A phenylalanine near the start of a helix offers its ring to any partner approaching this site on the target, an ArsC/Spx/MgsR family protein from Lactococcus. Around it lie other hydrophobic side chains, a loop with exposed backbone and a rim of polar residues.

The target sequence is: MIVLYYNVSSKTSRQAISWFDDYKIEVTQKRVEKLVRNDLIFILSLTENGFSDILKKSTGPETRIHKMRQSLKQVNFNEAVEILLENTDIVKVPIIFDDKKLVIGYNSESIRVFIEKEYRRRYMHENTTEKESLLRC

The starting design, a 94-residue minibinder, is: MTLFEKLIKFLKEEYGDKLKEFVEELEKEPEEVNRALEEIISSKDGEKGAFLTFKLGKKFAKKLSPKKKRAAMIGLAEFLVEMQEERAAEEKLQ

Backbone model:
Amino acid sequence: MIVLYYNVSSKTSRQAISWFDDYKIEVTQKRVEKLVRNDLIFILSLTENGFSDILKKSTGPETRIHKMRQSLKQVNFNEAVEILLENTDIVKVPIIFDDKKLVIGYNSESIRVFIEKEYRRRYMHENTTEKESLLRC
Amino acid sequence: MTLFEKLIKFLKEEYGDKLKEFVEELEKEPEEVNRALEEIISSKDGEKGAFLTFKLGKKFAKKLSPKKKRAAMIGLAEFLVEMQEERAAEEKLQ
């Protein structure tokens, strides 16, 4: 029951999707433009630092991302959530989560948290050489 | 009614037995929960509000199963929507 929010033009989203395919781990793929409020609330509850963990970084004070991030600091929590749901282009992708774990972006080490202990042992035993080749790529 | 009392009523009415364990944990510390809710509701910084909200929820949902933790976070967030709408309505009447 892993959910992966992505954007079709995102290289890191494609990397994460490919990684789950290579490891034969089933995920529910959702476009970030279809982010629903309950998922956003739960994602935020899994972060260490709230919105700052899921928002794209600004590249300068005149950028749209900078202005949007400033506006979130001038509204209440509910209003901030609604702004983000209406402007999902400022959200980092991919966002990958289950009932316990959250990974934002693609990192070959961080994403390994989705390999369950028993699945990891079985996969490592049966496919060690193939897995090592993939990890080195 | 205090914010704590409103929260307990809301969770019981909207979620019933699904959040019974969460309600029991909250009821162990009514004054702490109420102070946290007041700080969240008074915040005009959405990032701070979110941080305080999930901090409160995580503390009192710590012992719950993952699915019940999710429901607790959603329920707490929905309660805050209702309280913020109440405050907005009060401000318009002034």

That phenylalanine is target F77. The binder's fourth helix meets it and target F51 through A50, while binder K44 and G46 hydrogen-bond to the target's backbone nearby. The fifth helix lies along target N38, I41, F42 and S45 and reaches N76 and N78. Every structure and effect described here comes from computational prediction, not measurement. Each round makes one or more swaps in the running best, which at first is the starting design.

Round 1 makes the swap K67→R in the fifth helix, where the lysine only grazes target D99. With it, the binder is predicted to bind about as tightly as before. The arginine finds no lasting partner, which suggests that this edge position contributes little. The starting design stays.

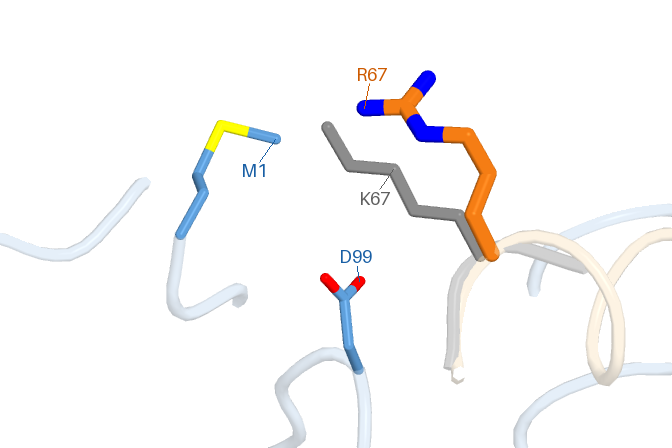
K67→R near target M1 and D99, with the old side chain in gray, the new one in orange and target residues in blue. The close-ups each come from a single predicted structure, whose polar contacts are dashed; the text follows the consensus of the predictions, so the two can differ.

Round 2 tries Q84→M, farther along that helix. The glutamine rests against target N76 and hydrogen-bonds to the backbone of N78. Carrying methionine, the binder is expected to be much the same as the running best. M84 lies against target N76 and F77, and binder T53 also reaches F77, so added packing may offset the lost bond. The swap is not kept.

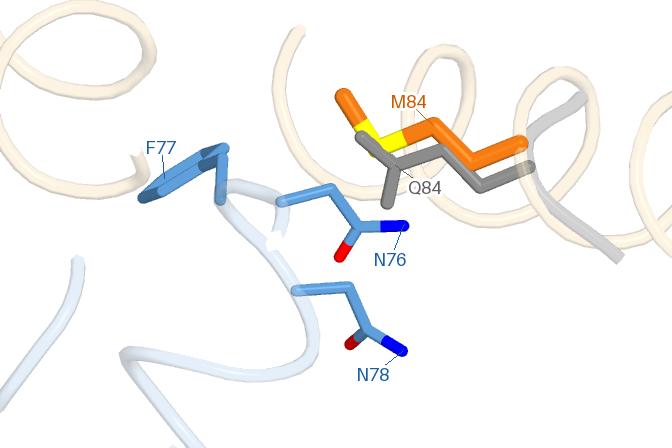
Q84→M beside target N76, F77 and N78.

Round 3 tests I74→K in the middle of the fifth helix, where the isoleucine leans on target N38. The swap greatly weakens predicted binding. Lysine still touches N38, so the contacts alone do not explain the drop, though partly burying a charge may be costly. I74 stays.

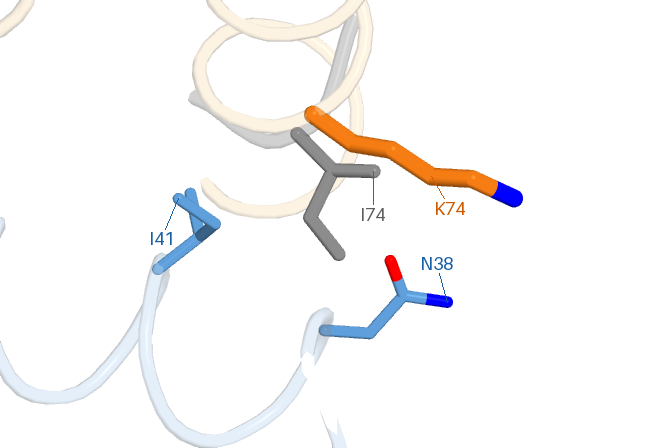
I74→K beside target N38 and I41.

Round 4 combines F54→H/R70→W. Binder F54, in the fourth helix, sits against target S45, and R70, in the fifth, against target F42. With these swaps, the modelled binder appears to bind far less tightly. It has no reliable placement on the target, so new contacts cannot be read. Either the more polar ring at 54 or the bulky, uncharged one at 70 could be responsible, and both are dropped.

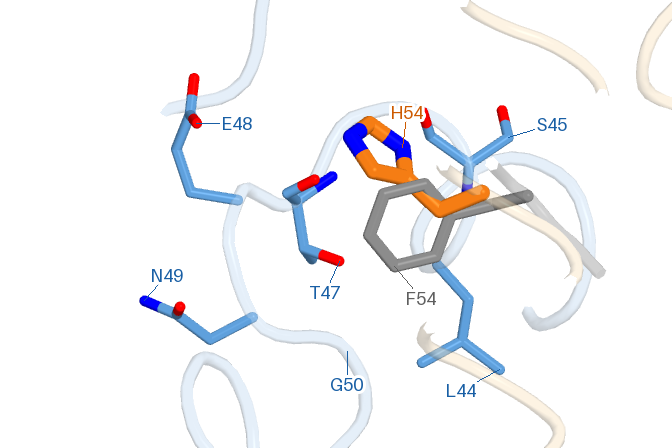
F54→H near target L44, S45 and the loop from T47 to G50.

Round 5 pairs E47→R/A77→M. The glutamate, early in the fourth helix, touches target F51 and K73, while the fifth-helix alanine nestles against target I41 and F77. Carrying both, the binder is predicted to be much weaker than the running best, and its position becomes uncertain. Arginine might repel K73, or methionine might overfill the alanine's space, but this round cannot separate the two. Neither is kept.

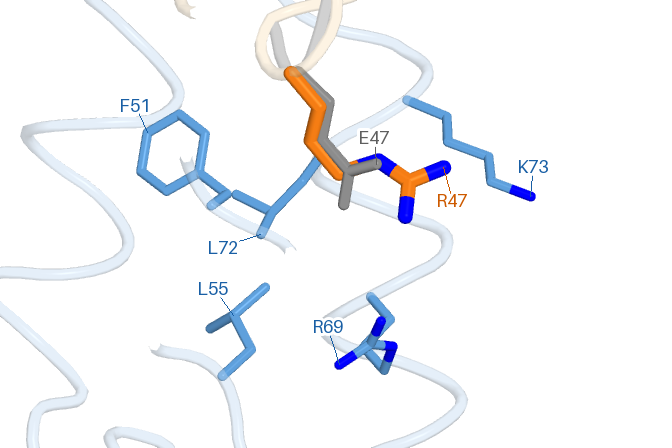
E47→R among target F51, L55, R69, L72 and K73.

Round 6 makes E78→F/V81→E in the fifth helix. Binder E78 only brushes target R37 and N38, and V81 rests on N78. The pair leaves computed binding essentially unchanged. F78 now lies against target R37, while E81 forms a salt bridge with that arginine and still touches N78. An exposed salt bridge often barely repays the cost of displacing water, which may apply here. The running best stands.

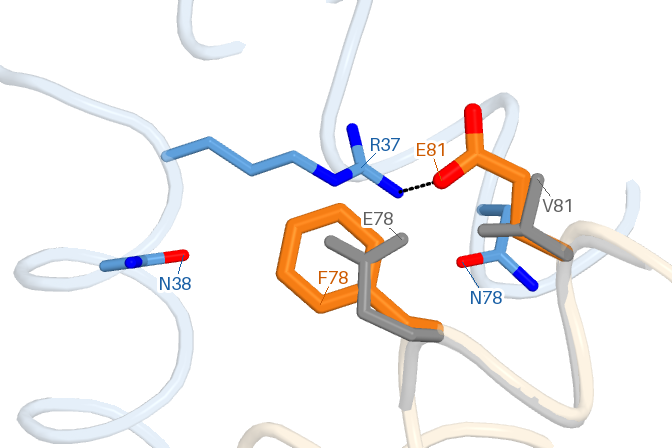
E78→F/V81→E beside target R37, N38 and N78.

Round 7 tries R70→V alone, replacing the arginine that lies against target F42. With valine, the binder is predicted to hold the target far less tightly. No dependable bound arrangement emerges. A short, branched side chain probably cannot replace arginine's reach or charge, so R70 stays.

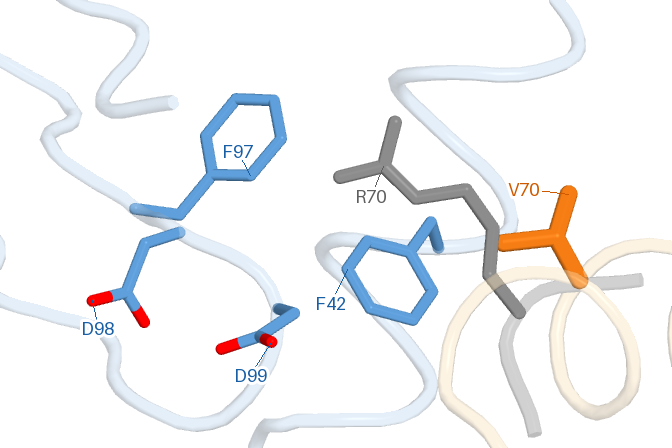
R70→V near target F42, F97, D98 and D99.

Round 8 tests G46→L/R70→A. Binder G46 opens the fourth helix and makes backbone hydrogen bonds with target L72 and V75, while R70 covers target F42. Carrying these swaps, the binder is expected to be much weaker than the running best. It cannot be placed with confidence and is set aside. Losing R70 may be enough to explain this, so the leucine's own effect is unknown.

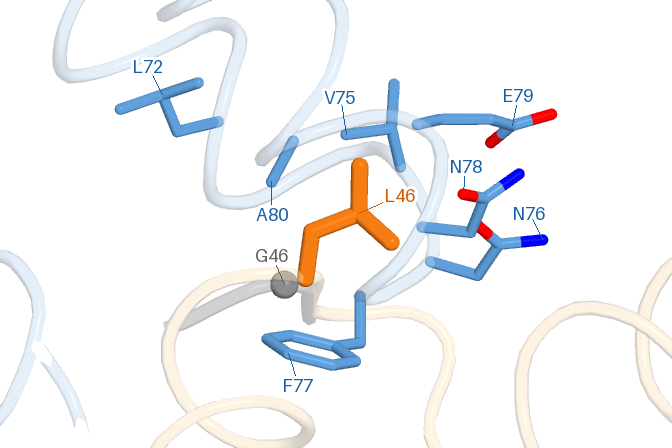
G46→L laid onto the earlier design's pose, near target L72 and the stretch from V75 to A80.

Round 9 makes G46→Q/R70→I, again changing the glycine bonded to target L72 and V75 and the arginine on F42. The pair sharply weakens predicted binding. The complex is again too uncertain to interpret. The result fits a need for arginine at 70, although the glutamine may add to the loss. Both original residues stay.

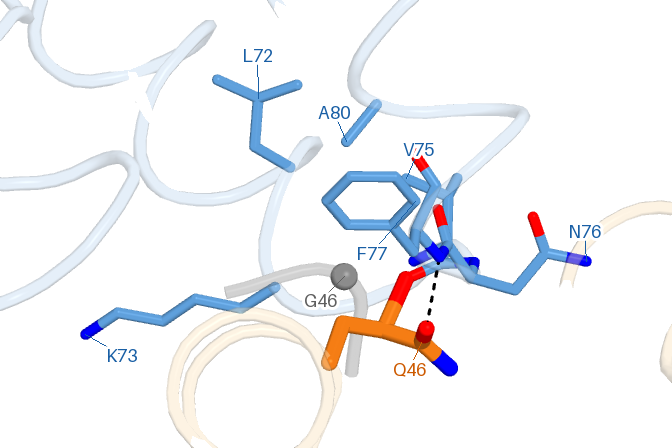
G46→Q among target L72, K73, V75, N76, F77 and A80.

Round 10 tries Q84→T, replacing the glutamine that touches target N76 and bonds to the backbone of N78. With threonine, the modelled binder appears to bind less tightly. T84 only skims those residues, though binder E47 gains contact with target L72. Since methionine is tolerated here, length seems to matter more than the hydrogen bond itself. Q84 stays.

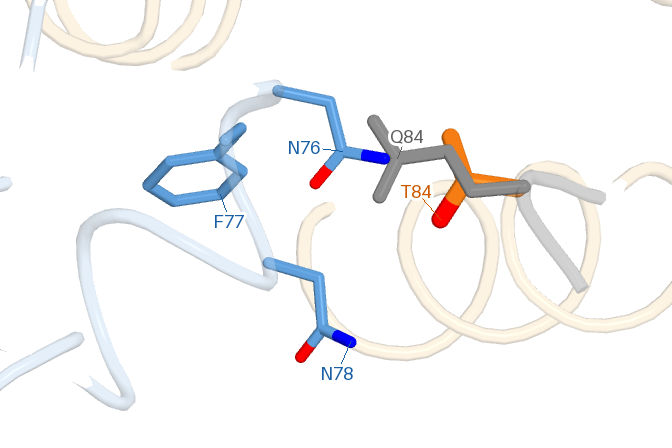
Q84→T beside target N76, F77 and N78.

Round 11 tests V81→A, where the valine rests on target N78. Carrying alanine, the binder is predicted to be much stronger than the running best. A81 still touches N78, while binder D45 gains a backbone hydrogen bond with target V75 and binder T53 meets target F77. A smaller side chain, and one that suits helices better than valine, plausibly lets the binder seat more closely. This variant becomes the running best.

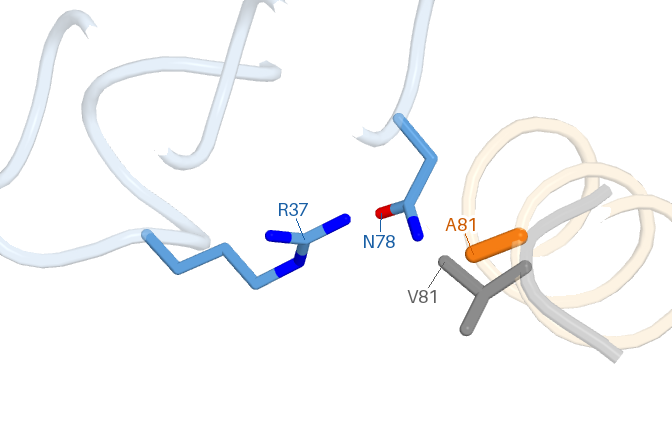
V81→A beside target R37 and N78.

Round 12 adds G46→V/F51→Y to the design carrying A81. The glycine bonds to the backbone of target L72 and V75, and the binder's own F51, in the fourth helix, grazes target E48. The pair weakens computed binding. Y51 still hardly reaches E48, while V46 trades its backbone bonds for packing against target F51, N76 and F77. Binder A77 and Q84 gain contacts with target F77, but binder K44 and D45 lose their bonds to V75, and D45 leaves target K73. Crowding by valine is the likelier cause, though it is not tested alone. Neither swap is kept.

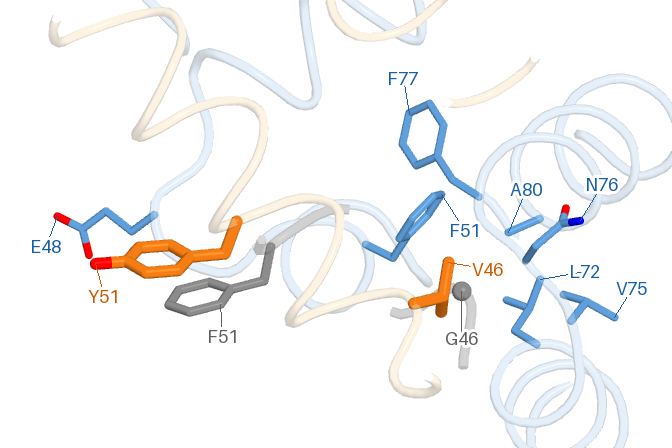
G46→V/F51→Y with target E48, F51, L72, V75, N76, F77 and A80.

Round 13 combines G46→Q/E47→M, changing the glycine bonded to target L72 and V75 and its neighbor on target F51 and K73. With these swaps, the binder is predicted to bind far less tightly. Q46 still hydrogen-bonds to L72 and V75 and presses against target F51, N76 and A80, while M47 retains only F51. Binder D45 loses target K73 and V75, and T53 loses F77. Bulk at 46 may push its neighbors off the target, and removing the negative charge near K73 may contribute. The running best is unchanged.

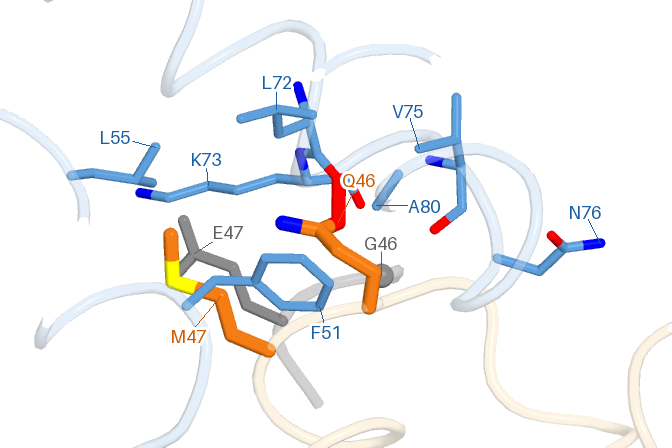
G46→Q/E47→M among target F51, L72, K73, V75, N76 and A80.

Round 14 makes K58→M in the fourth helix, where the lysine hydrogen-bonds to the backbone of target S45 and T47. Carrying methionine, the binder is expected to bind about as well as the running best. M58 settles against S45, so packing may stand in for the polar contacts. K58 is retained.

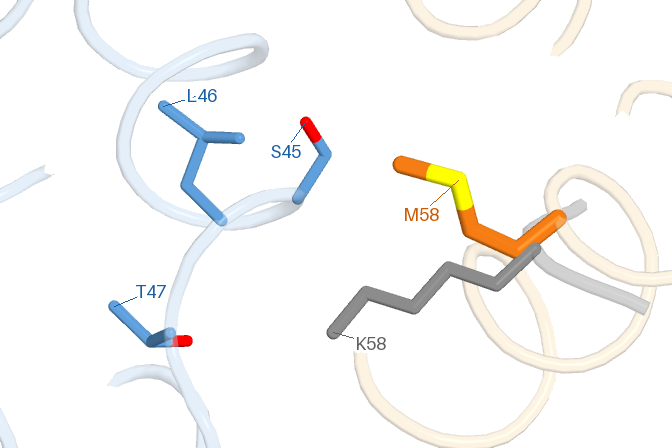
K58→M beside target S45, L46 and T47.

Round 15 tries K67→E, reversing the charge of a lysine that, in the running best, lies against target D99. The swap leaves predicted binding about the same. The glutamate makes no persistent contact, again suggesting that position 67 bears little of the load. The lysine stays.

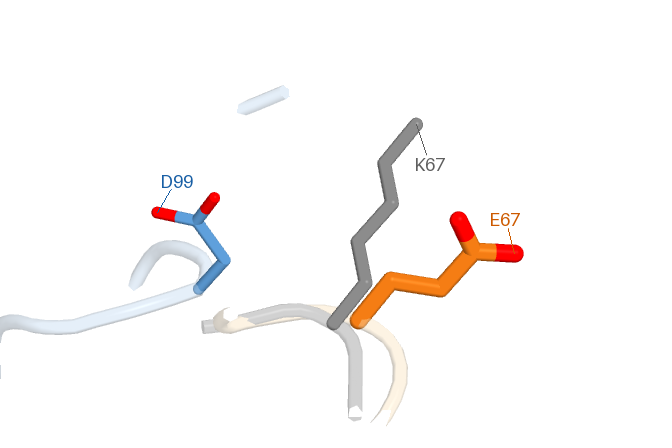
K67→E near target D99.

Round 16 pairs F51→R/F54→I in the fourth helix. Binder F51 only brushes target E48, while F54 at this stage spans target I41, L44, S45 and F77. With both swaps, the modelled binder appears to bind more tightly. R51 reaches target N49, and I54 fits against L44 and S45, although binder K58 loses its bond to S45 and R70 loses a salt bridge with target D99. Arginine may suit the polar loop, or isoleucine may fit more neatly, but neither can be credited alone. Both are carried forward.

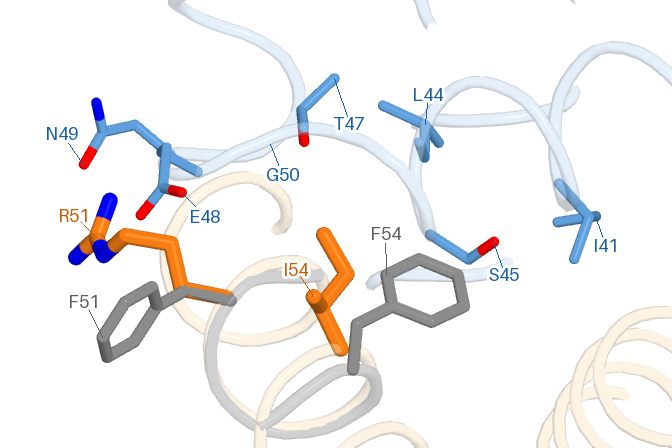
F51→R/F54→I near target I41, L44, S45 and the loop from T47 to G50.

The best design overall carries F51→R/F54→I/V81→A and is predicted to bind much more strongly than the starting design, with a confidently modelled interface.

Its sequence is: MTLFEKLIKFLKEEYGDKLKEFVEELEKEPEEVNRALEEIISSKDGEKGARLTIKLGKKFAKKLSPKKKRAAMIGLAEFLAEMQEERAAEEKLQ

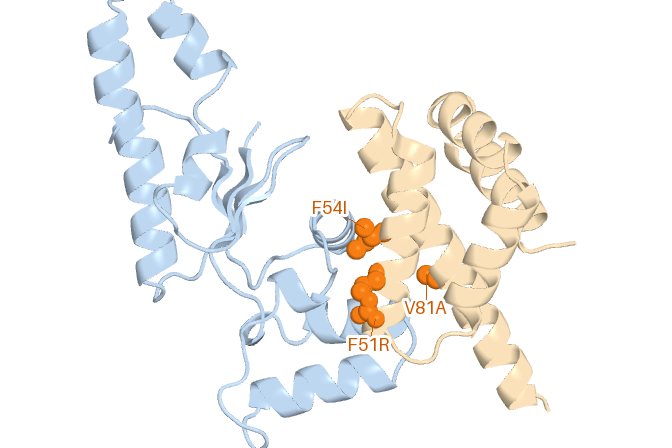
The whole final complex, with the target in pale blue, the binder in pale orange and the side chains changed by F51→R/F54→I/V81→A as orange spheres.

Against this target, the predictions favor a binder that brings its backbone close. Binder K44, D45 and G46 hydrogen-bond to the backbone of target V75, with G46 also bonding to L72, and glycine is the safest choice at 46. Next to them, binder E47, A50 and T53 cover target F51 and F77. Along the fifth helix, the predictions favor arginine at 70, which lies on target F42 and forms a salt bridge with D39 in the final design. They also favor hydrophobic isoleucine at 74 against target N38, small alanine at 81 against N78, and a long side chain such as glutamine or methionine at 84 to reach N76. Arginine at binder position 51 and isoleucine at 54 are favored as a pair, while 58 and 67 tolerate the swaps tried.

The predictions argue against shortening binder residue 70 or 84 and against lysine at 74. They also advise caution with bulk at 46 or 77, histidine at 54 and any replacement of E47, although those swaps are seen only alongside others. Extra contacts alone do not ensure better predicted binding, and the largest gain here comes from making a side chain smaller.